The binder, an antibody Fv, covers a surface of the PNT domain of bovine transcription factor ETV6 that is made of two helical stretches and nearby loops. Acidic side chains are plentiful there, interspersed with hydrophobic ones.

Target: ALRMEEDSIRLPAHLRLQPMFWSRDDVAQWLKWAENEFSLRPIDSNTFEMNGKALLLLTKEDFRYRSPHSGDVLYELLQHILKQR

Starting design: VH: EVQLLESGGGLVQPGGSLRLSCAASGFTFSSYGMSWVRQAPGKGLEWVSSINNDSSTIYYADSVKGRFTISRDNSKNTLYLQMNSLRAEDTAVYYCARGSDWRPSSGKSMEVWGQGTTVTVSS VL: QAVLTQPASLSASPGASASLTCTLRSGIGVRFKNIYWYQQKPGSPPQYLLRYITDSEKQQGSGVPSRFSGSKDASANAGILLISGLQSEDEADYYCMINHSNGRVFGGGTKLTVL

The two are predicted to dock like this:
Amino acid sequence: ALRMEEDSIRLPAHLRLQPMFWSRDDVAQWLKWAENEFSLRPIDSNTFEMNGKALLLLTKEDFRYRSPHSGDVLYELLQHILKQR
Amino acid sequence: EVQLLESGGGLVQPGGSLRLSCAASGFTFSSYGMSWVRQAPGKGLEWVSSINNDSSTIYYADSVKGRFTISRDNSKNTLYLQMNSLRAEDTAVYYCARGSDWRPSSGKSMEVWGQGTTVTVSS
Amino acid sequence: QAVLTQPASLSASPGASASLTCTLRSGIGVRFKNIYWYQQKPGSPPQYLLRYITDSEKQQGSGVPSRFSGSKDASANAGILLISGLQSEDEADYYCMINHSNGRVFGGGTKLTVL
Repeated sequence: ALRMEEDSIRLPAHLRLQPMFWSRDDVAQWLKWAENEFSLRPIDSNTFEMNGKALLLLTKEDFRYRSPHSGDVLYELLQHILKQR
Repeated sequence: EVQLLESGGGLVQPGGSLRLSCAASGFTFSSYGMSWVRQAPGKGLEWVSSINNDSSTIYYADSVKGRFTISRDNSKNTLYLQMNSLRAEDTAVYYCARGSDWRPSSGKSMEVWGQGTTVTVSS
Repeated sequence: QAVLTQPASLSASPGASASLTCTLRSGIGVRFKNIYWYQQKPGSPPQYLLRYITDSEKQQGSGVPSRFSGSKDASANAGILLISGLQSEDEADYYCMINHSNGRVFGGGTKLTVL
């Protein structure tokens, strides 16, 4: 239990909805959180102007194209979040 | 030129106190998160504490919680470490370190280091 | 259980490559960790070398030669510092660091000897 908690990704409380239910603003807040949490290069808030449903339709290549530095990390993080639920 | 200069180290008895200072120059100090890292003689690096640019976020290693207090005075470009209830295992060189350029406000990295100041806790 | 484990020592010849590992404790995955690397020569403070998450999300320290690079071995749950074209001045102690549980955790360090 403690080891699983140490390895777990812990989203801020306001983002603990399933990603399918994230609003456009929720997606923007997720990007800001990820940038800070994982000390990523700055992510332009305009990179993913969409809701969670649209975000879930994007491929890894789409993430890479939109965010060349952080796209792979963001894609894998989203997959990880979906898997935890 | 970015420079960090620690001072305030010395010999102190167990249970005593010291305050370390780190004078910063060559960058906008108030924009950067800062850290203290120590190294006991012949040992590795041990993170002690970090503080963000405006002092709103502060973290301590478990080994120093309740005994050490990190603070900063942005008007004097100075970082501080107040060390109370000192123990022999606190004997170390204490380094001041500055965070990253691309996320300067956070104390999550140590990208520029000072020369260190030596603290010896001995009876 | 140490959070990060590094071998205590490693030897390699001039001109060769050295691969320094930083293994995370079981239960802490390497996948999303920003792995920071530092070099320390005797009598000197540490120097920042680089950080690595992925090949696209990494950063080289100012003035750090490109022969220093980061990577990860997912099957070993480890970060890796590769030093190619070893030079005598690369003889030093090397530390990895991660952010973990709102703290910063260093590995125990590896003493690299260039023979």

Numbering is sequential along each chain. Binder residues are marked heavy or light, and unmarked residues belong to the target. All structures and binding changes are computed predictions, none confirmed by experiment.

## Variant 1: light 34 and 101

Light Asn34 to Met replaces a residue hydrogen-bonded to the backbone of Phe38 and Ser39, and light Ser101 to Arg replaces one with no lasting contact. With both swaps, the binder is expected to bind more tightly, and they are carried forward. Light Met34 rests against Ser39, light Arg101 pairs with Glu6, and light Ile53 and Thr54 now meet Val73. Added packing or the new charge pair could be responsible.

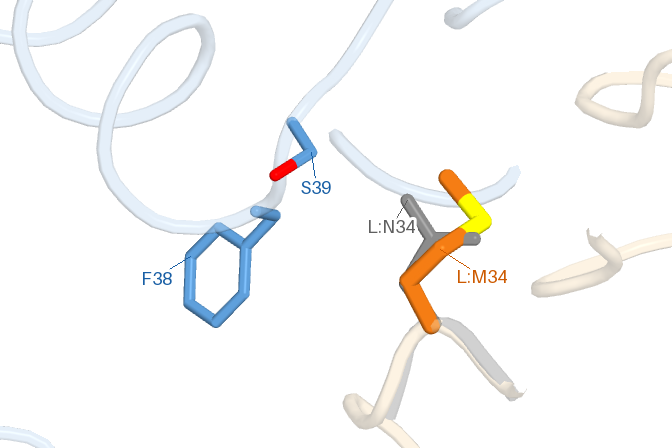
Light Asn34 to Met beside Phe38 and Ser39, with the old side chain gray, the new one orange and target residues blue. Here and below, any dashes link polar atoms that lie close in one sampled model; some don't hold up in repeat predictions, and the text doesn't count them.

## Variant 2: heavy 102

Heavy Trp102 to Gly removes a ring lying against Leu40 and Arg41. Given this swap, the model would expect essentially unaltered binding, and it is not kept. Glycine makes no stable contact, but heavy Pro104 and Ser105 reach Asn36 and heavy Lys108 pairs with Glu37, which may compensate.

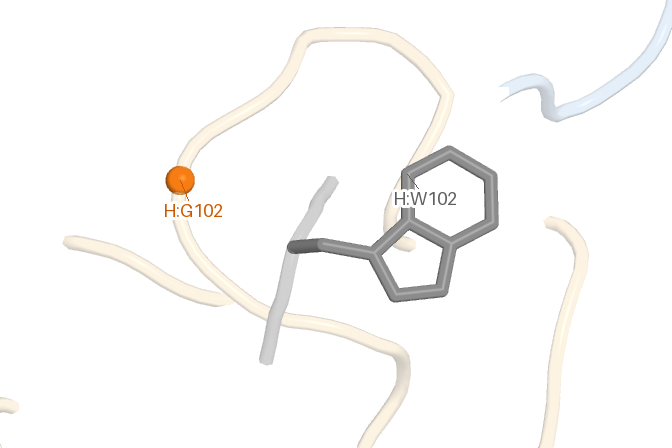
Heavy Trp102 to Gly, with the old binder superimposed on the new pose and no target residue near enough to draw.

## Variant 3: heavy 102, light 56 and 100

Heavy Trp102 to Tyr changes the ring on Leu40 and Arg41, light Ser56 to Gln a partner of His69, and light His100 to Asn a residue grazing Glu6. For binding, the set is predicted to be detrimental, and it is dropped. Heavy Tyr102 only brushes Pro42, light Gln56 loses the hydrogen bond to the His69 backbone, and light Asn100 has no regular partner. Any of these losses could contribute.

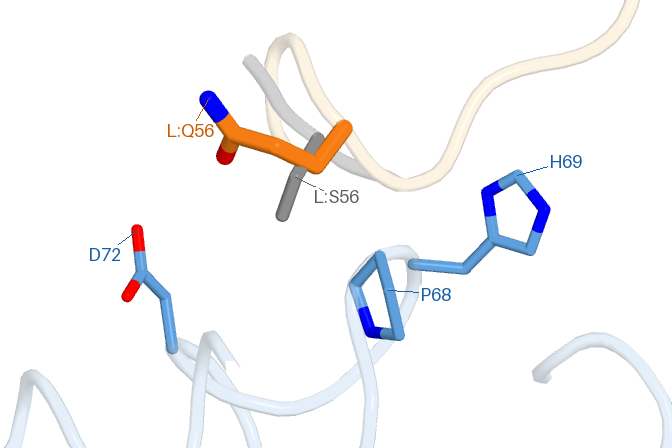
Light Ser56 to Gln, with Pro68, His69 and Asp72.

## Variant 4: heavy 103, light 34 and 101

Heavy Arg103 to Asn replaces a residue touching Glu35, Asn36 and Ser39, while light Met34 to Ser and light Arg101 to Ser replace partners of Ser39 and Glu6, respectively. The binder is expected to bind less tightly, so the best design so far stands. All three shorter side chains merely skim the target, suggesting a loss of reach.

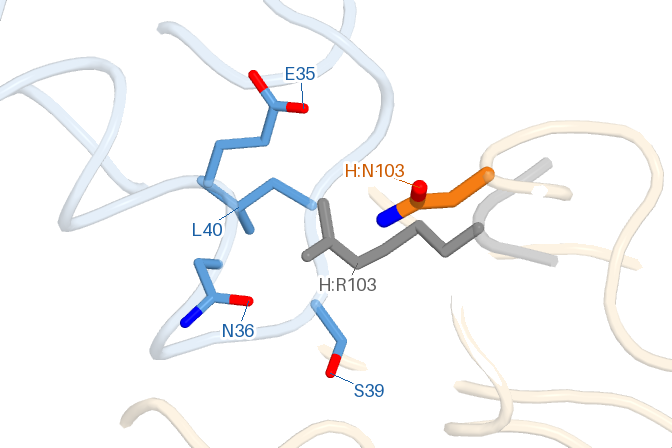
Heavy Arg103 to Asn, with Glu35, Asn36, Ser39 and Leu40.

## Variant 5: light 57

Light Glu57 to Ser replaces a residue that forms a salt bridge with Arg41, hydrogen-bonds to its backbone and to Ser70, and touches Leu40 and His69. The model would expect diminished binding, and the glutamate stays. Serine offers only a hydrogen bond to the His69 backbone and probably cannot bridge the two target loops as a carboxylate does.

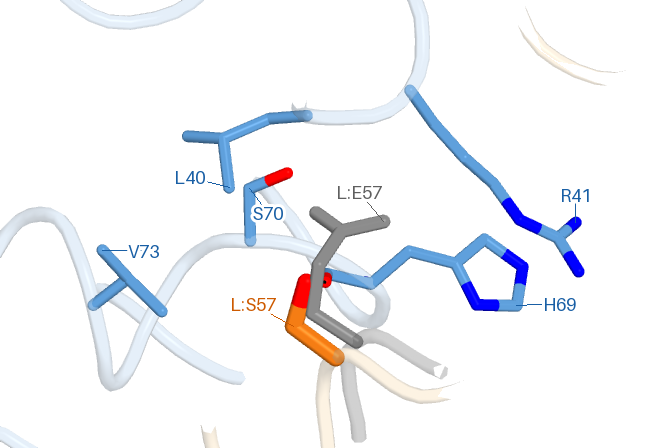
Light Glu57 to Ser, with Leu40, Arg41, His69 and Ser70.

## Variant 6: heavy 103

Heavy Arg103 to Gln changes a residue that pairs with Glu35, hydrogen-bonds to Asn36 and touches Ser39. The swap is predicted to be slightly beneficial and is carried forward. Glutamine stays against Ser39 and hydrogen-bonds to the Glu35 backbone, so a fairly long polar side chain appears to suffice without the salt bridge.

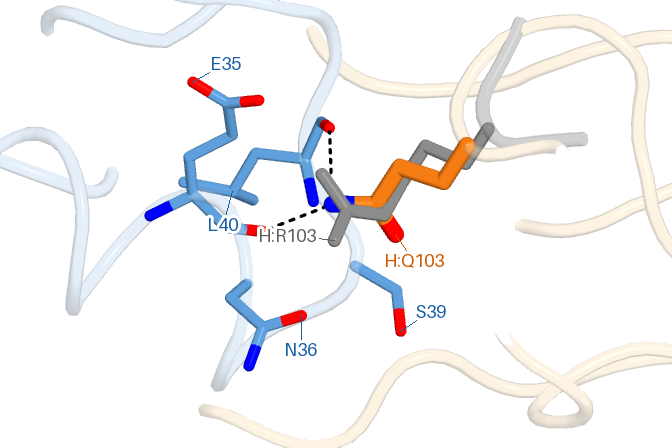
Heavy Arg103 to Gln, with Glu35, Asn36, Ser39 and Leu40.

## Variant 7: heavy 106

Heavy Ser106 to Asn alters a CDR-H3 residue with no persistent target contact. With it, the binder is expected to bind slightly more tightly, and the swap is kept. Asparagine only grazes Asn36, so the gain may be indirect: heavy Trp102 reaches Pro42 and heavy Lys108 pairs with Glu37, although heavy Gln103 loses its bond to Glu35.

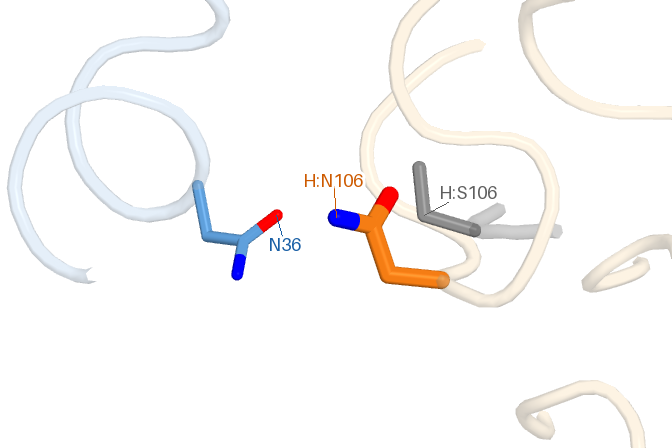
Heavy Ser106 to Asn, with Asn36.

## Variant 8: heavy 103 and light 57

Heavy Gln103 to His changes a contact with Ser39 and the Leu40 backbone, and light Glu57 to Asp shortens the acid between Arg41 and Ser70. Given both, the model would expect much the same binding, and neither is kept. Histidine preserves glutamine's contacts and adds Glu35. Aspartate loses the salt bridge but retains the hydrogen bonds to Ser70 and the Arg41 backbone, which may matter more.

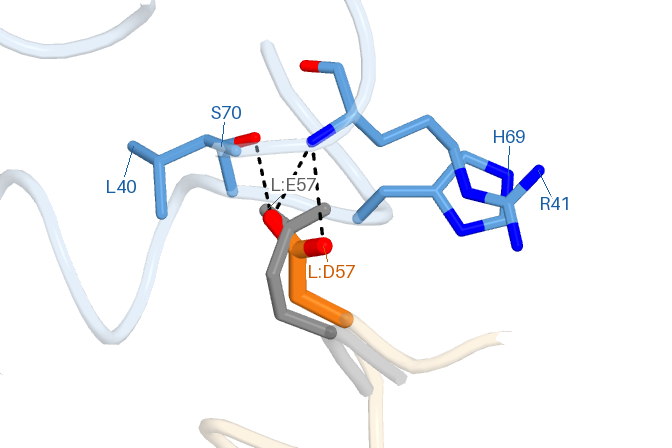
Light Glu57 to Asp, with Leu40, Arg41, His69 and Ser70.

## Variant 9: light 32

Light Phe32 to Arg replaces a ring nestled among Ile9, Phe38, Glu76, Leu77 and His80. The swap is predicted to be strongly detrimental and is discarded. Arginine bonds to Asp7 and His80 but leaves Ile9, Phe38 and Leu77. The polar contacts apparently cannot repay the lost hydrophobic packing.

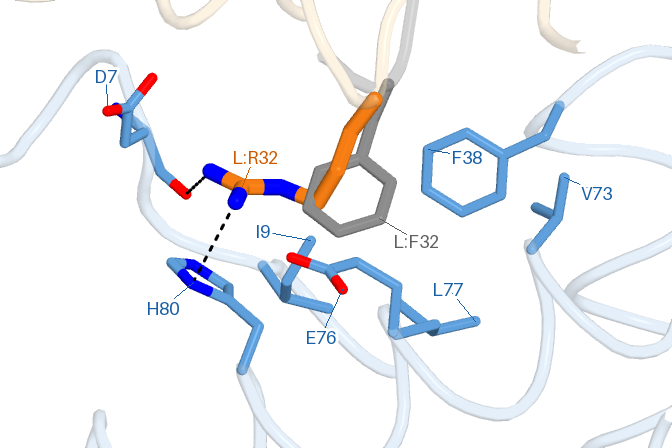
Light Phe32 to Arg, with Asp7, Ile9, Phe38, Leu77 and His80.

## Variant 10: light 32

Light Phe32 to Tyr adds a hydroxyl to the ring in that same pocket. The binder is expected to bind far less tightly, and phenylalanine stays. Tyrosine lies against Val73 and Glu76 only. The pocket probably cannot fit or satisfy the hydroxyl, which would displace the ring.

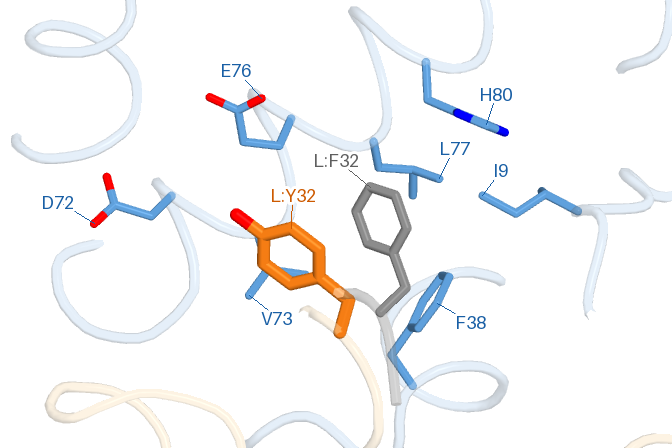
Light Phe32 to Tyr, with Ile9, Phe38, Val73, Glu76, Leu77 and His80.

## Variant 11: heavy 102, light 31 and 32

Heavy Trp102 to Gln replaces the ring along Ser39 to Pro42, light Arg31 to Lys the charge partner of Glu76, and light Phe32 to Leu the pocket residue. The model would expect roughly unaltered binding, and the set is not adopted. Heavy Gln102 just brushes Arg41, light Lys31 keeps the salt bridge, and light Leu32 holds Glu76, Leu77 and His80. Leucine may be tolerated because it remains nonpolar.

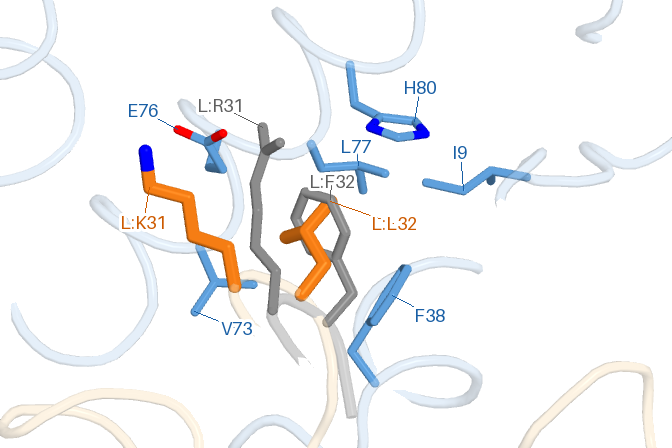
Light Phe32 to Leu and light Arg31 to Lys, with Phe38, Glu76, Leu77 and His80.

## Variant 12: light 27 and 33

Light Gly27 to Val alters a residue whose backbone bonds to that of Asp7, and light Lys33 to Arg one without a regular partner. The pair is predicted to be slightly detrimental and is dropped. Light Val27 touches Arg3 and Glu6 but loses the backbone bond, while light Arg33 scarcely reaches Glu6. Glycine may allow the backbones a closer approach.

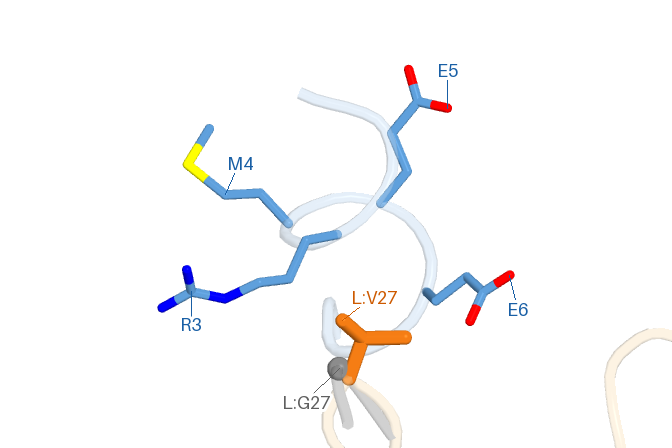
Light Gly27 to Val, with Arg3, Met4, Glu5 and Glu6.

## Variant 13: light 101

Light Arg101 to Asn replaces a residue that, in the best design so far, pairs with Glu5. The binder is expected to bind about as tightly, and arginine stays. Asparagine only grazes Glu6, suggesting that the salt bridge contributes little.

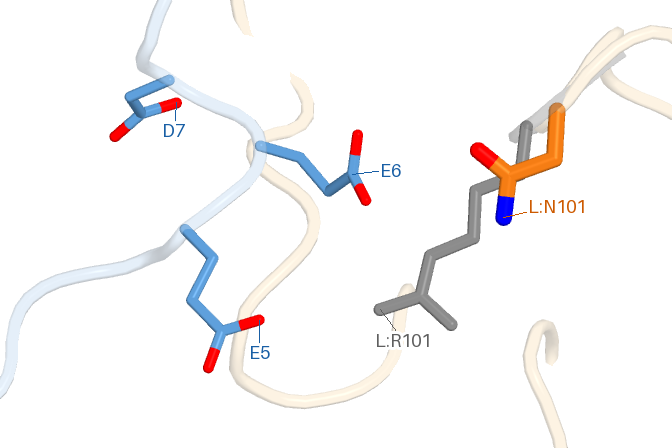
Light Arg101 to Asn, with Glu5, Glu6 and Asp7.

## Variant 14: light 101

Light Arg101 to Ser returns the same partner of Glu5 to its starting identity. The model would expect nearly unaltered binding, and the swap is not kept. Serine makes marginal contact with Asp7. That arginine is dispensable here points to light Met34 as the likelier source of the gain in variant 1.

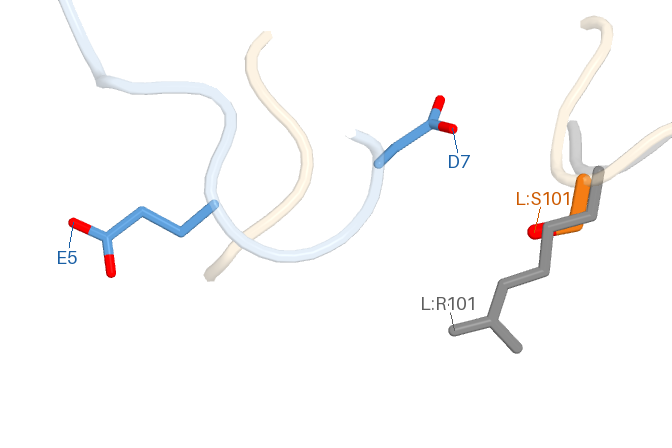
Light Arg101 to Ser, with Glu5 and Asp7.

## Variant 15: heavy 103 and light 58

Heavy Gln103 to Phe replaces the contact with Ser39 and the Leu40 backbone, and light Lys58 to Asp reverses the charge of a residue whose backbone bonds to Arg41. Together they are predicted to be strongly detrimental and are discarded. Heavy Phe103 spreads over Glu35, Asn36, Ser39 and Leu40 without the hydrogen bond, while light Asp58 keeps its backbone bond. The missing bond or extra negative charge near an acidic target could be responsible.

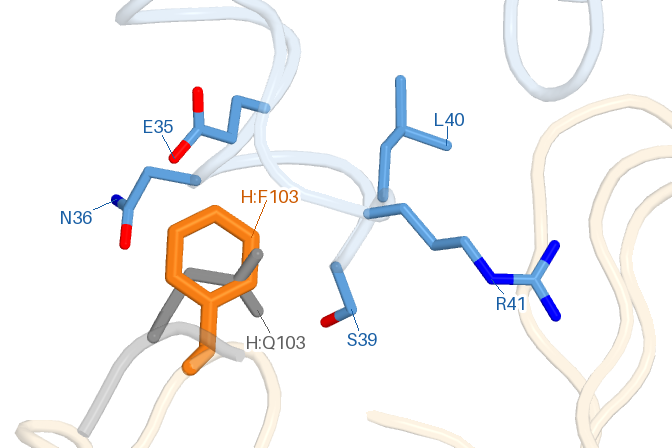
Heavy Gln103 to Phe, with Glu35, Asn36, Ser39, Leu40 and Arg41.

## Variant 16: heavy 108, light 27 and 51

Heavy Lys108 to Leu replaces a residue bonded to Asn36 and Glu37, light Gly27 to Asn the backbone partner of Asp7, and light Arg51 to Leu a framework residue grazing Ser39. With all three, the binder is expected to bind far less tightly, and none is kept. The binder cannot be placed reliably on the target, so contacts cannot explain the loss.

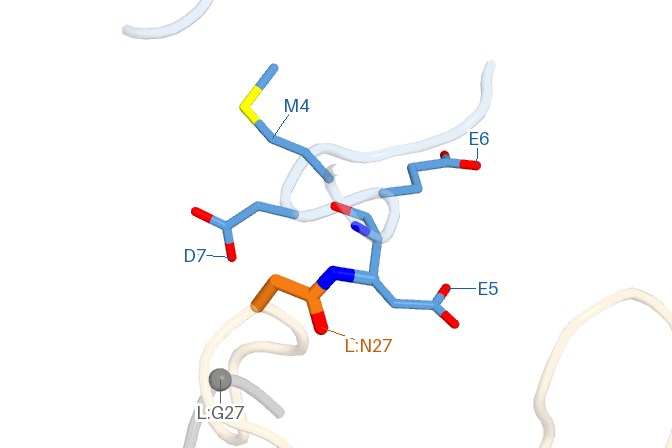
Light Gly27 to Asn, with Met4, Glu5, Glu6 and Asp7.

## Variant 17: heavy 52, 100 and 111

Heavy Asn52 to Ser, heavy Ser100 to Asp and heavy Glu111 to Ala all alter residues without lasting target contact. The model would expect slightly improved binding, and all three are carried forward. The new residues do not engage the target either, leaving the gain unexplained by contacts.

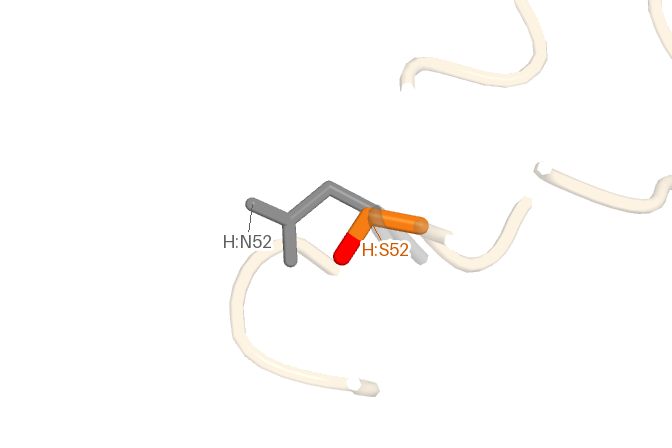
Heavy Asn52 to Ser, with no target residue near enough to draw.

## Variant 18: heavy 102

Heavy Trp102 to Glu replaces the ring on Leu40, Arg41 and Pro42. The swap is predicted to be strongly detrimental and is dropped. Glutamate forms a salt bridge with Arg41 but leaves Leu40 and Pro42. Because glycine and, alongside other swaps, glutamine are tolerated in earlier variants, negative charge is a likelier cause than loss of the ring.

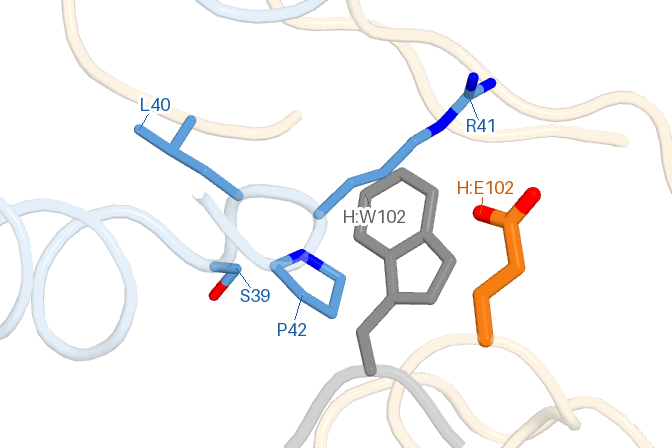
Heavy Trp102 to Glu, with Ser39, Leu40, Arg41 and Pro42.

## Variant 19: light 34

Light Met34 to Ser shortens the side chain resting on Ser39. The binder is expected to bind far less tightly, and methionine stays. Serine hardly reaches Phe38, heavy Trp102 loses Leu40 and Pro42, and heavy Gln103 loses Ser39. Methionine's bulk may both fill the interface and support CDR-H3.

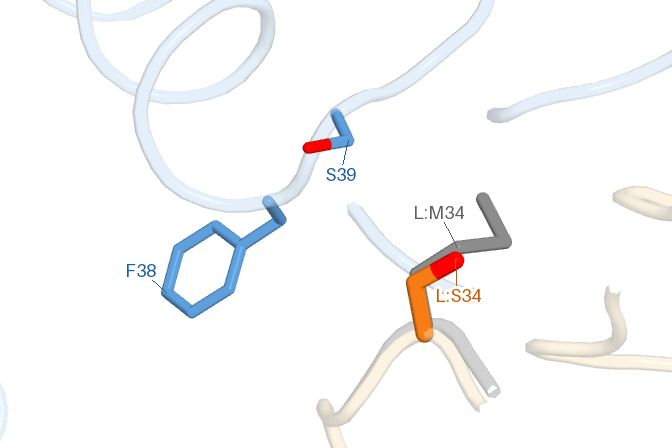
Light Met34 to Ser, with Phe38 and Ser39.

## The resulting design

The overall best is variant 17, predicted to bind far better than the start, with a confidently modelled interface. It carries Met34 and Arg101 in the light chain and Ser52, Asp100, Gln103, Asn106 and Ala111 in the heavy chain.

Final design: VH: EVQLLESGGGLVQPGGSLRLSCAASGFTFSSYGMSWVRQAPGKGLEWVSSISNDSSTIYYADSVKGRFTISRDNSKNTLYLQMNSLRAEDTAVYYCARGDDWQPSNGKSMAVWGQGTTVTVSS VL: QAVLTQPASLSASPGASASLTCTLRSGIGVRFKMIYWYQQKPGSPPQYLLRYITDSEKQQGSGVPSRFSGSKDASANAGILLISGLQSEDEADYYCMINHRNGRVFGGGTKLTVL

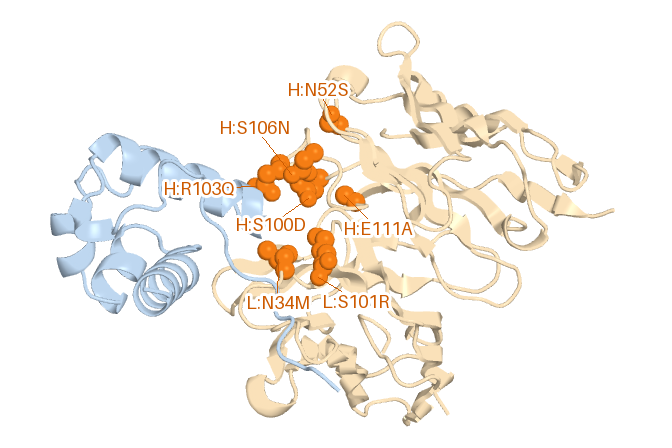
The whole final complex, with the target pale blue, the binder pale orange and side chains that differ from the start as orange spheres.

The predictions favor an interface carried largely by the light chain. Light 32 needs a nonpolar side chain for the pocket around Phe38, Leu77 and His80: phenylalanine, or possibly leucine. Light 34 favors a long hydrophobic side chain, methionine, against Ser39. Light 57 favors a carboxylate linking Ser70 to the Arg41 backbone.

In the heavy chain, the predictions lean toward a fairly long hydrogen-bonding side chain at 103, with glutamine slightly ahead of arginine. Heavy Lys108 and light Gly27 seem worth retaining, although neither is tested alone. The ring at heavy 102 and the charge at light 101 appear dispensable.

The predictions disfavor arginine or tyrosine at light 32, serine at light 34 or 57, and glutamate at heavy 102. Although this surface is highly charged, a new salt bridge is by itself a poor guide to better predicted binding.